The target was a nucleotidyltransferase domain-containing protein from Pseudomonadota, and the sequence used may represent a single domain of it.

Target sequence: MTGMDLTPEQGATLQVLLRRFLPGVTVWAYGSRVKGTARPYSDLDLMVFTTPAQSSLVSELREALDESNLPFLVDVLVWDDLPASFHRNIEEKYAVVQEGNENQR

The site spanned helices, strands and loops of the target. One helical stretch carried Ser59, Arg62, Glu63, Asp66 and Glu67, followed by a loop containing Pro71, Phe72 and Leu73. Strands supplied Asp45, Asp75 and Leu77, and the segment from Asp80 to Phe86 mixed acidic, polar and hydrophobic side chains.

The binder was a 75-residue minibinder with two helices joined by a loop. Starting sequence: LEELLKLKEEWRELFKKVDGGFHSLYKAVKEIEDEKTQDEKFAIVLRADKAAHRGLWLMRQEIRAEIEKAEAAMQ

Folding the sequences together gives this model.
Amino acid sequence: MTGMDLTPEQGATLQVLLRRFLPGVTVWAYGSRVKGTARPYSDLDLMVFTTPAQSSLVSELREALDESNLPFLVDVLVWDDLPASFHRNIEEKYAVVQEGNENQR
Amino acid sequence: LEELLKLKEEWRELFKKVDGGFHSLYKAVKEIEDEKTQDEKFAIVLRADKAAHRGLWLMRQEIRAEIEKAEAAMQ
Repeated sequence: MTGMDLTPEQGATLQVLLRRFLPGVTVWAYGSRVKGTARPYSDLDLMVFTTPAQSSLVSELREALDESNLPFLVDVLVWDDLPASFHRNIEEKYAVVQEGNENQR
Repeated sequence: LEELLKLKEEWRELFKKVDGGFHSLYKAVKEIEDEKTQDEKFAIVLRADKAAHRGLWLMRQEIRAEIEKAEAAMQ
């Protein structure tokens, strides 16, 4: 397998929800699905670079992902909520799922 | 169908209680006097939170399946 551990349909579902709830927000994937160690129903681990003002949008995204037809749990963490050691671990191996538009403001 | 929708709402309220429990657990773990770093304590709580979230997700899938069965039976 040379691609990500998502089917094209699963990737499209994810992108629709990310654009709907977190437009213009940087989103990374990390964890087993990026490292190539995923099991068939392994979680998809996402990191979102939201501000505190966007916390309700993150909650809505989590709920929409849980209600979607994705066959696995999608876990969403906020970058600024994490200790520095977790930042370093995630920075070692990640994939960009959505580019933020902070450079375009 | 109404009974299933009420059950779905009851599970949303349970999620809120579990989420509040996560914050209480993290606060309690931070107060334990031991040699664990704050990073290690956060990792323990995060693993527990992921386990609880998975349990809630599985129950939501079961409720969804019952709603789908009820809707199909109405066809």

All structures and effects described here came from computational prediction rather than measurement. Each design was made from the best one so far, the incumbent, and compared with it. The first incumbent was the starting binder, which could not be placed reliably on the target.

## Design 1: Q61H

Q61H appeared to have no effect on predicted binding to the target. The mutation exchanged an amide for an imidazole ring in the binder's second helix, and both groups can donate and accept hydrogen bonds. Neither version docked convincingly, so no contacts could be assigned to either side chain. The starting binder remained the incumbent.

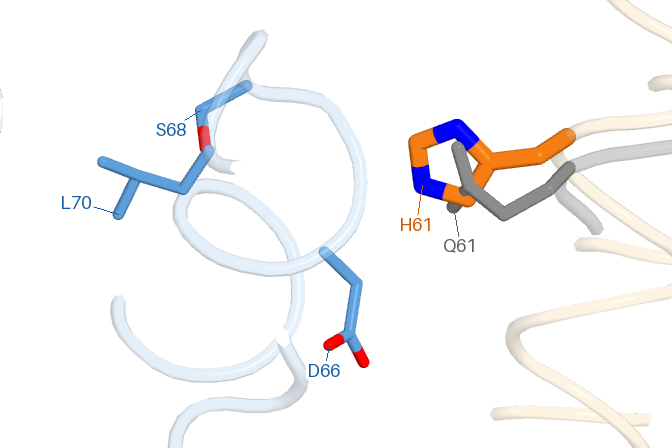
Q61H is shown near target Asp66, Ser68 and Leu70, with the old side chain in gray, the new one in orange and target residues in blue. These views use one predicted model apiece and draw its polar contacts as dashes; the discussion ignores those that don't recur across predictions.

## Design 2: F42W

Following F42W, the binder was predicted to bind about as strongly as before. Tryptophan kept this second-helix position aromatic while adding bulk and a hydrogen-bond donor. The binding mode remained uncertain, and the mutation was not retained.

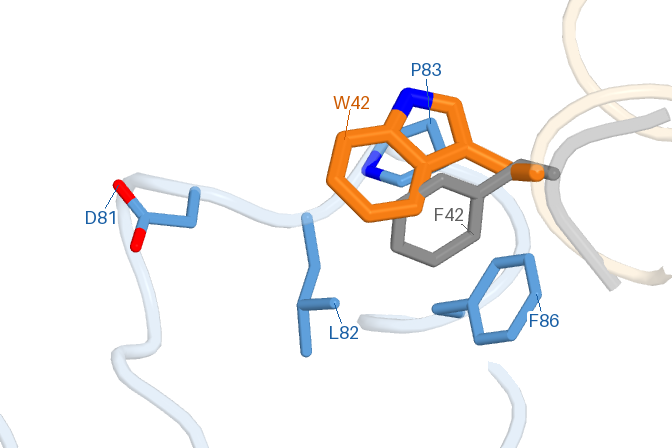
F42W is shown with target Asp81, Leu82, Pro83 and Phe86.

## Design 3: R54S/W57M

R54S/W57M compared unfavorably with the incumbent in the prediction. The pair removed a positive charge and a broad aromatic ring from the second helix. Either might have been useful against an acidic site with exposed hydrophobic residues, but without a dependable pose this was conjecture. Both mutations were dropped.

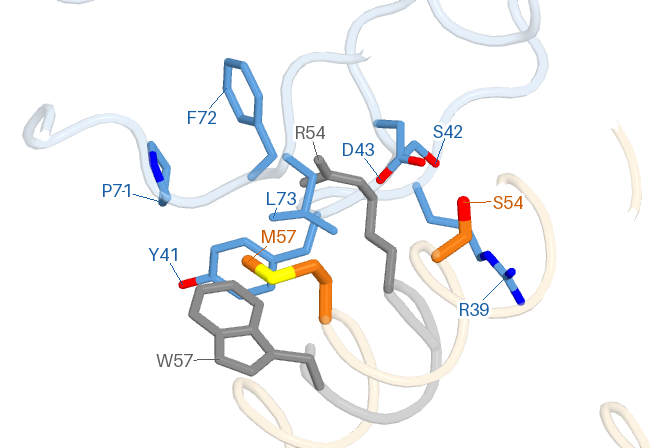
R54S/W57M is shown near target Tyr41, Asp43, Pro71, Phe72 and Leu73, with the old binder laid onto the new pose.

## Design 4: R54H/R64V

With R54H/R64V in place, predicted binding stayed roughly level. Two arginines of the second helix gave way to a mostly neutral histidine and a small, branched valine. The binder still lacked a defined orientation, so the result said little about the worth of either charge. The incumbent was unchanged.

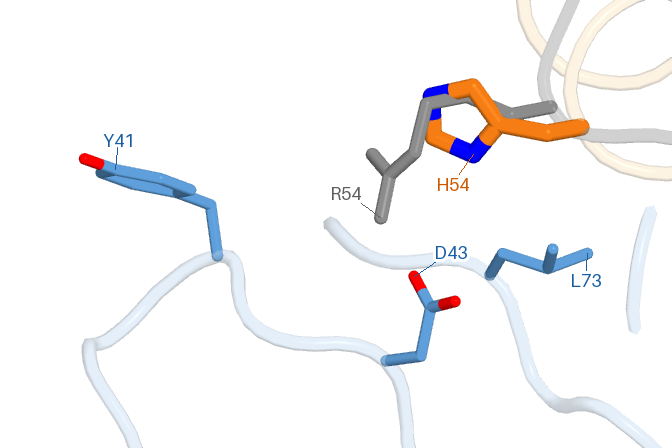
R54H is shown with target Tyr41, Asp43 and Leu73.

## Design 5: F42P/R60Q

The binder bearing F42P/R60Q was predicted to engage the target less tightly than the incumbent did. Proline lacks the backbone hydrogen that a helix needs, so it may have distorted the second helix, while glutamine removed a positive charge farther along. No trustworthy contacts were available to separate these possibilities, and the pair was discarded.

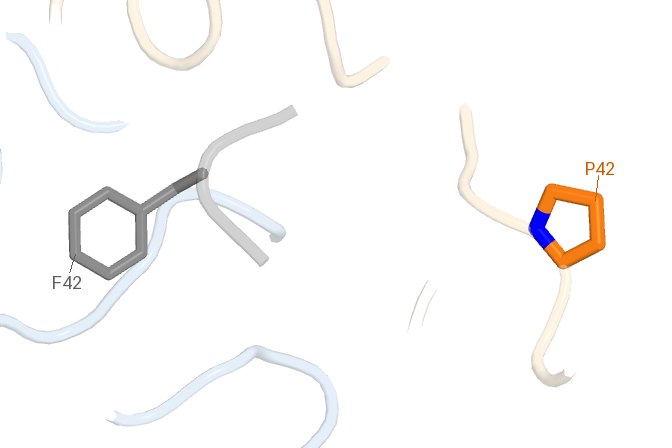
F42P is shown with the old binder laid onto the new pose and no target residue close enough to be drawn.

## Design 6: K8L/F42Y

K8L/F42Y appeared to leave modelled binding essentially unchanged. Leucine replaced a charge in the first helix, and tyrosine added a hydroxyl to the ring at position 42. As with tryptophan, a different aromatic residue there did not settle the pose. Neither mutation was kept.

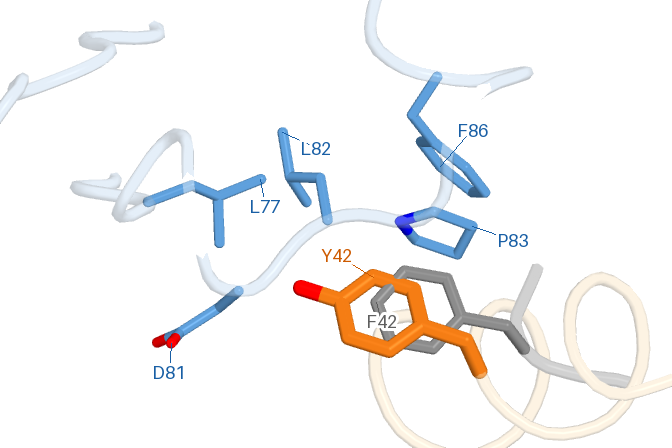
F42Y is shown with target Leu77, Asp81, Leu82, Pro83 and Phe86.

## Design 7: F42I/K50Q/R60N

Following F42I/K50Q/R60N, the binder was expected to bind more weakly. The second helix lost an aromatic ring and two positive charges, and the docking stayed unresolved. Both designs that had made position 42 nonaromatic fared worse, but both had also replaced binder Arg60, so the cause could not be assigned. The starting binder stood.

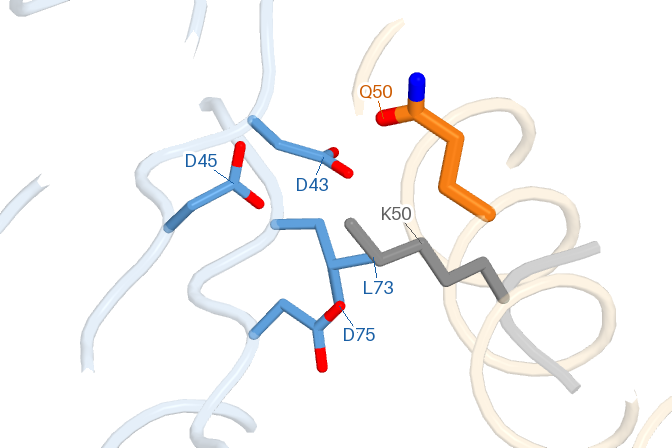
K50Q is shown with target Asp43, Asp45, Leu73 and Asp75.

## Design 8: W57F

W57F was about equivalent to the incumbent in the prediction. Phenylalanine preserved an aromatic face in the second helix but was smaller and lacked the indole nitrogen. A tie between two poorly placed binders did not establish that the rings were interchangeable. Tryptophan was retained.

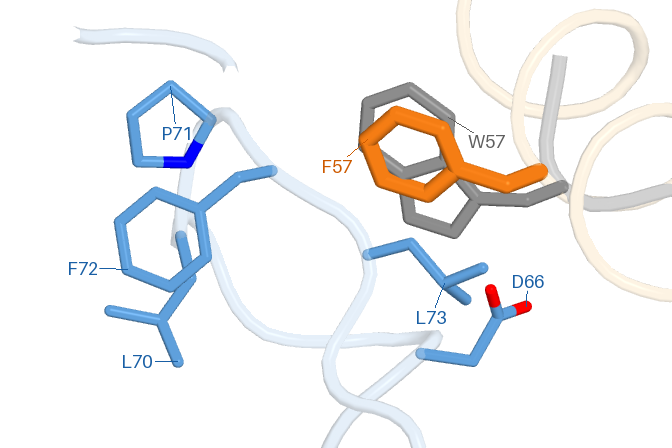
W57F is shown with target Asp66, Leu70, Pro71, Phe72 and Leu73.

## Design 9: A43D

With A43D in place, computed binding held about steady. The mutation put a short acidic side chain into the binder's second helix in place of a methyl group. No reliable interface emerged in which to judge the added charge, and the alanine stayed.

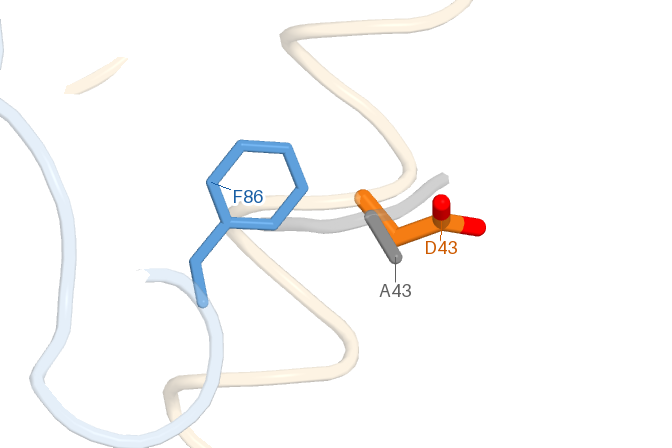
A43D in the binder is shown with target Phe86.

## Design 10: H23K/R64K

The binder bearing H23K/R64K was predicted to engage the target more tightly than the incumbent did, and it adopted a well-defined pose. Lys23, in the first helix, formed a salt bridge with target Asp81. Lys64, in the second, donated a hydrogen bond to the backbone of target Ser68.

Lysine's flexible chain and charged amino group suit both carboxylates and backbone carbonyls. These contacts lay far apart and may together have fixed the binder's orientation, although neither mutation was tested alone. This design became the incumbent.

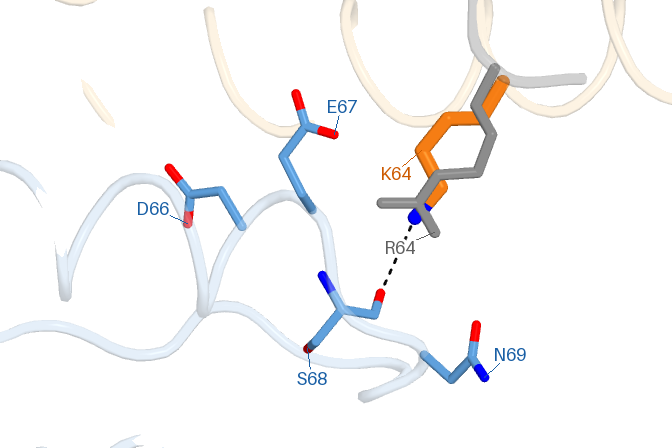
R64K is shown with target Asp66, Glu67, Ser68 and Asn69.

## Design 11: W57F/R60L

W57F/R60L appeared to impair predicted binding severely. In the incumbent, binder Trp57 lay against target Asp66, Pro71, Phe72 and Leu73, while binder Arg60 rested on Asp66 and Glu67 and formed a salt bridge with Asp66.

After the mutations, the pose was no longer dependable. A smaller ring might have covered the hydrophobic loop less well, and leucine could not supply the salt bridge, but their shares of the loss were unknown. The pair was rejected.

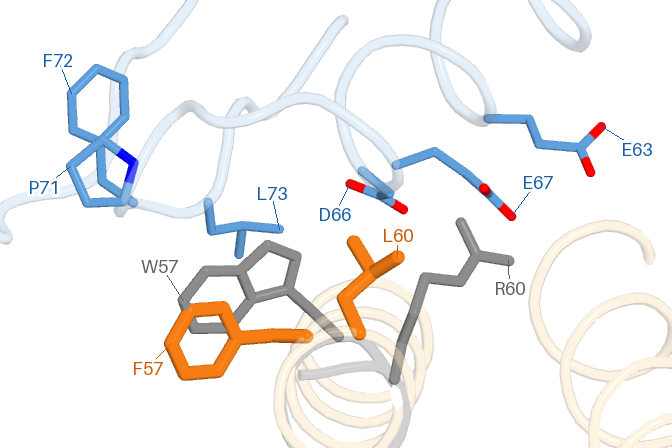
W57F/R60L is shown near target Asp66, Glu67, Pro71, Phe72 and Leu73, with the variant laid onto the earlier design's pose.

## Design 12: R60V

Following R60V, the binder was predicted to bind far more weakly. This single mutation was enough to unsettle the pose, even with Trp57 intact. Valine is uncharged, short and unfavorable in helices, so it may have failed to replace either arginine's bridge to target Asp66 or its reach toward Glu67. In this incumbent, position 60 was evidently sensitive, and arginine was kept.

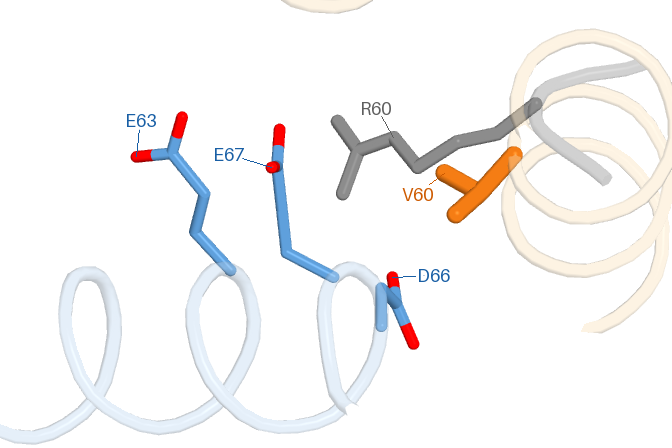
R60V is shown near target Glu63, Asp66 and Glu67, with the variant laid onto the earlier design's pose.

## Design 13: R12K/W57N/R60Q

R12K/W57N/R60Q fell far below the incumbent in predicted binding. Binder Arg12, in the first helix, had leaned against target Glu63 and paired with its charge. Lysine preserved the positive charge, but asparagine removed the ring that covered the target loop, and glutamine gave up the salt bridge to target Asp66. The defined pose disappeared. The second-helix mutations were the likelier causes, though none of the three was isolated and none was retained.

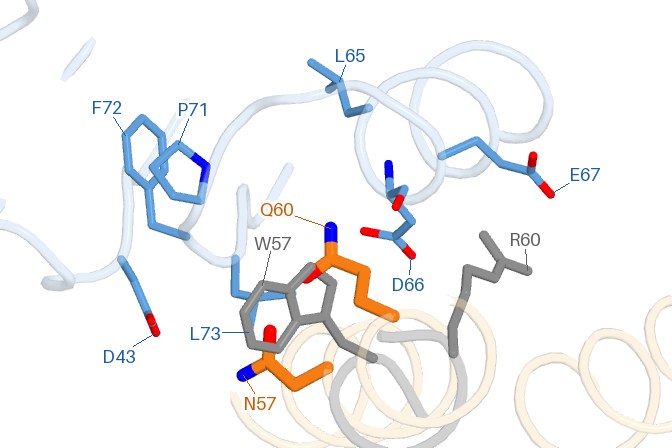
W57N/R60Q is shown near target Asp66, Glu67, Pro71, Phe72 and Leu73, with the variant laid onto the earlier design's pose.

## Design 14: H53R

With H53R in place, predicted binding rose sharply. Binder His53, in the second helix, had hydrogen-bonded to target Asp66 and touched Leu73. Arg53 instead lay against target Arg62, bringing like charges together. Arginines can stack through their flat guanidinium groups, especially in acidic surroundings, but the local contacts did not readily explain so large a gain.

Changes elsewhere may have mattered. Binder Tyr26 and Lys30 settled against target Asp81, and Lys30 hydrogen-bonded to the backbone of target Asp80. Meanwhile, binder Lys50 lost its close packing with target Asp75, and binder Trp57 drew away from Pro71. Arg53 thus seemed to favor a better overall seating, and this design became the incumbent.

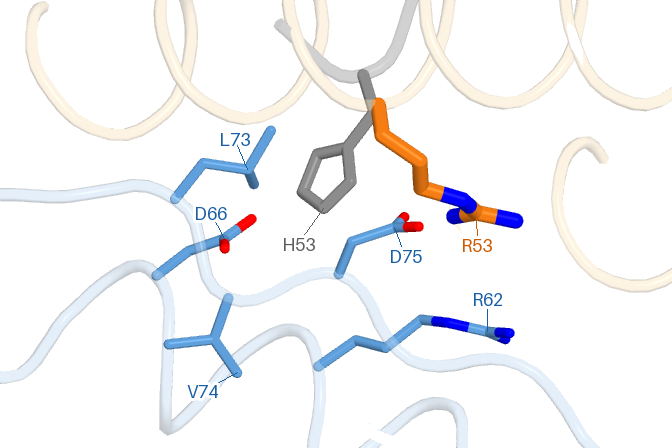
H53R is shown with target Arg62, Asp66, Leu73, Val74 and Asp75.

## Design 15: K16M

The binder bearing K16M was predicted to engage the target less tightly than the incumbent did. Lys16, in the first helix, had only grazed target Ser59, and Met16 made similarly slight contact with Glu63.

The pose shifted, however. Binder Trp11 came against target Glu63 and Asp66, and binder Phe15 against Arg62. The salt bridges from binder Lys8 to target Glu67 and from binder Lys23 to target Asp81 were lost, as was the contact of binder Tyr26 with Asp81. The decline probably reflected this rearrangement more than any direct contact at position 16. The mutation was dropped.

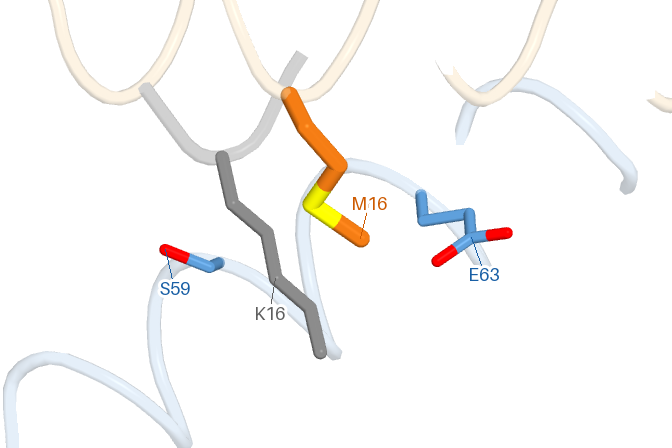
K16M is shown with target Ser59 and Glu63.

## Design 16: K16L/E33P/K50R

K16L/E33P/K50R appeared to improve modelled binding. Leu16 merely brushed target Ser59, as lysine had. Position 33, in the binder's loop, made no lasting target contact before or after, although proline may have stiffened the turn. In the second helix, Lys50 had formed salt bridges with target Asp45 and Asp75. Arg50 kept the bridge to Asp75 and hydrogen-bonded to target Tyr30, a combination suited to its broad guanidinium group.

As with K16M, binder Trp11 and Phe15 gained contacts, while Lys8 and Lys23 lost their salt bridges. Those exchanges therefore could not alone account for either result. Here the contact between binder Tyr26 and target Asp81 survived. No single mutation could be credited, and all three passed into the new incumbent.

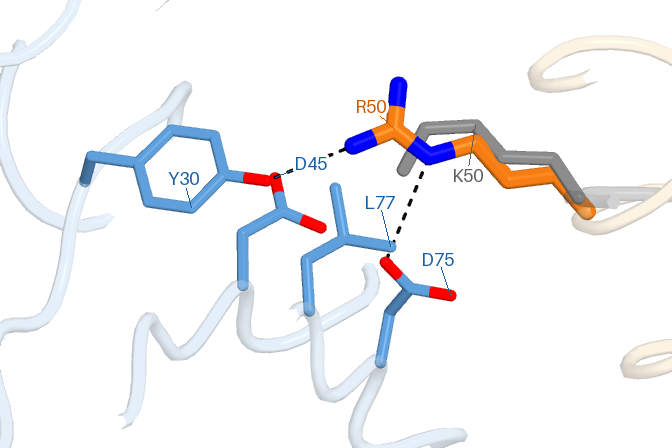
K50R is shown with target Tyr30, Asp45, Asp75 and Leu77.

## Design 17: D39Y/L46V/R50K

Following D39Y/L46V/R50K, the binder was expected to bind more weakly. All three mutations lay in the second helix. Binder Asp39 had hydrogen-bonded to target Ser85, whereas Tyr39 simply rested against Ser85 and Phe86. Binder Leu46 had nestled against target Leu77 and Phe86, but the shorter valine scarcely reached Leu77. Lys50 paired with target Asp43 and Asp45, giving up arginine's links to Tyr30 and Asp75.

Contact with target Leu73 also passed from binder Arg54 to Arg53. Poorer hydrophobic filling and lost hydrogen bonds were both plausible causes of the decline, and the incumbent stood.

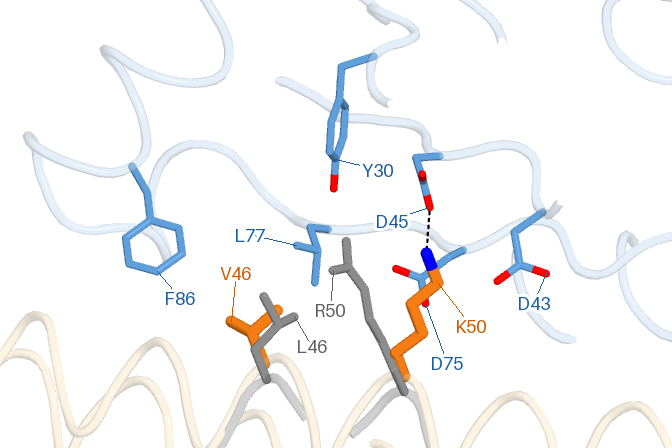
L46V/R50K is shown with target Tyr30, Asp43, Asp45, Asp75, Leu77 and Phe86.

## Design 18: R60L

R60L surpassed the incumbent in predicted binding. By this stage, binder Arg60 formed its salt bridge with target Glu67 rather than Asp66. Leu60 gave up that bridge but still lay against both residues. Binder Lys8 regained its salt bridge to Glu67, and binder Lys64 hydrogen-bonded to that residue's backbone. Binder Trp11 lost contact with target Glu63 and Asp66, and binder Leu46 with target Phe86.

Leucine may have preserved the packing while leaving Glu67 free for other partners. The same mutation had been part of the steep decline in design 11, but there it accompanied W57F, in a binder that lacked Arg53 and the mutations of design 16. Either difference could have explained the reversal. R60L was retained.

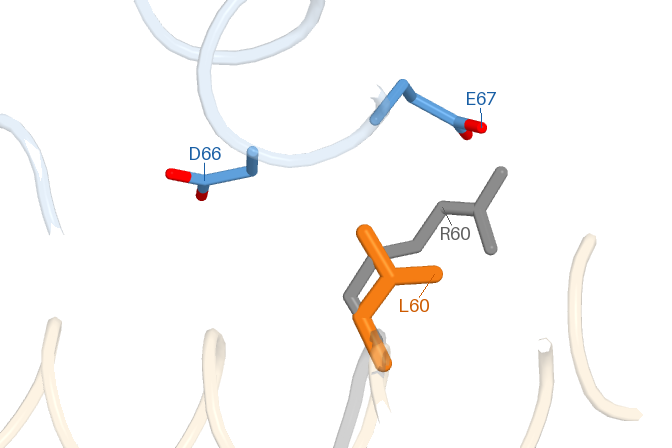
R60L is shown with target Asp66 and Glu67.

## What the predictions favored

The best design overall was design 18, which carried K16L/H23K/E33P/K50R/H53R/R60L/R64K. It had a confidently modelled interface and was predicted to bind far better than the starting binder.

Final sequence: LEELLKLKEEWRELFLKVDGGFKSLYKAVKEIPDEKTQDEKFAIVLRADRAARRGLWLMLQEIKAEIEKAEAAMQ

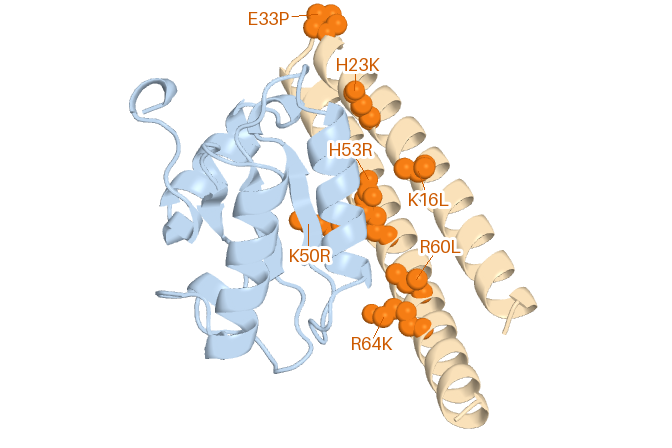
The final complex is shown with the target in pale blue, the binder in pale orange and the side chains that differ from the start as orange spheres.

The predictions favored a binder that met the target's acidic residues with long, positive side chains. Binder Lys8 paired with target Glu67, Arg12 with Glu63, Arg54 with Asp43, and Arg50 with Asp45 and Asp75 while also hydrogen-bonding to Tyr30. Arginine at position 53 gave the clearest large gain from one mutation, despite lying beside target Arg62, whose charge was met by binder Asp19.

Hydrophobic parts of the site were matched by large nonpolar residues. Binder Trp57 covered target Pro71, Phe72 and Leu73, Phe42 lay against Leu82, Pro83 and Phe86, and Leu46 met Leu77. Along the target helix, binder Phe15 rested on Arg62 and Glu63, and Leu60 on Asp66 and Glu67.

Polar contacts completed the interface. Binder Asp19, Lys23 and Asp39 hydrogen-bonded to target Ser59, Ser55 and Ser85, respectively. Binder Gln61 and Lys64 bonded to the target backbone from Asp66 to Ser68, while binder Tyr26 and Lys30 lay against target Asp81.

The predictions disfavored methionine at binder position 16 and, in the setting tested, valine at 60. Smaller residues at 46 and 57 and nonaromatic ones at 42 also appeared in weaker designs, although only alongside other mutations. Leucine at 60 was favored with Trp57 and the rest of the final interface in place, and that preference could not be assumed for another background.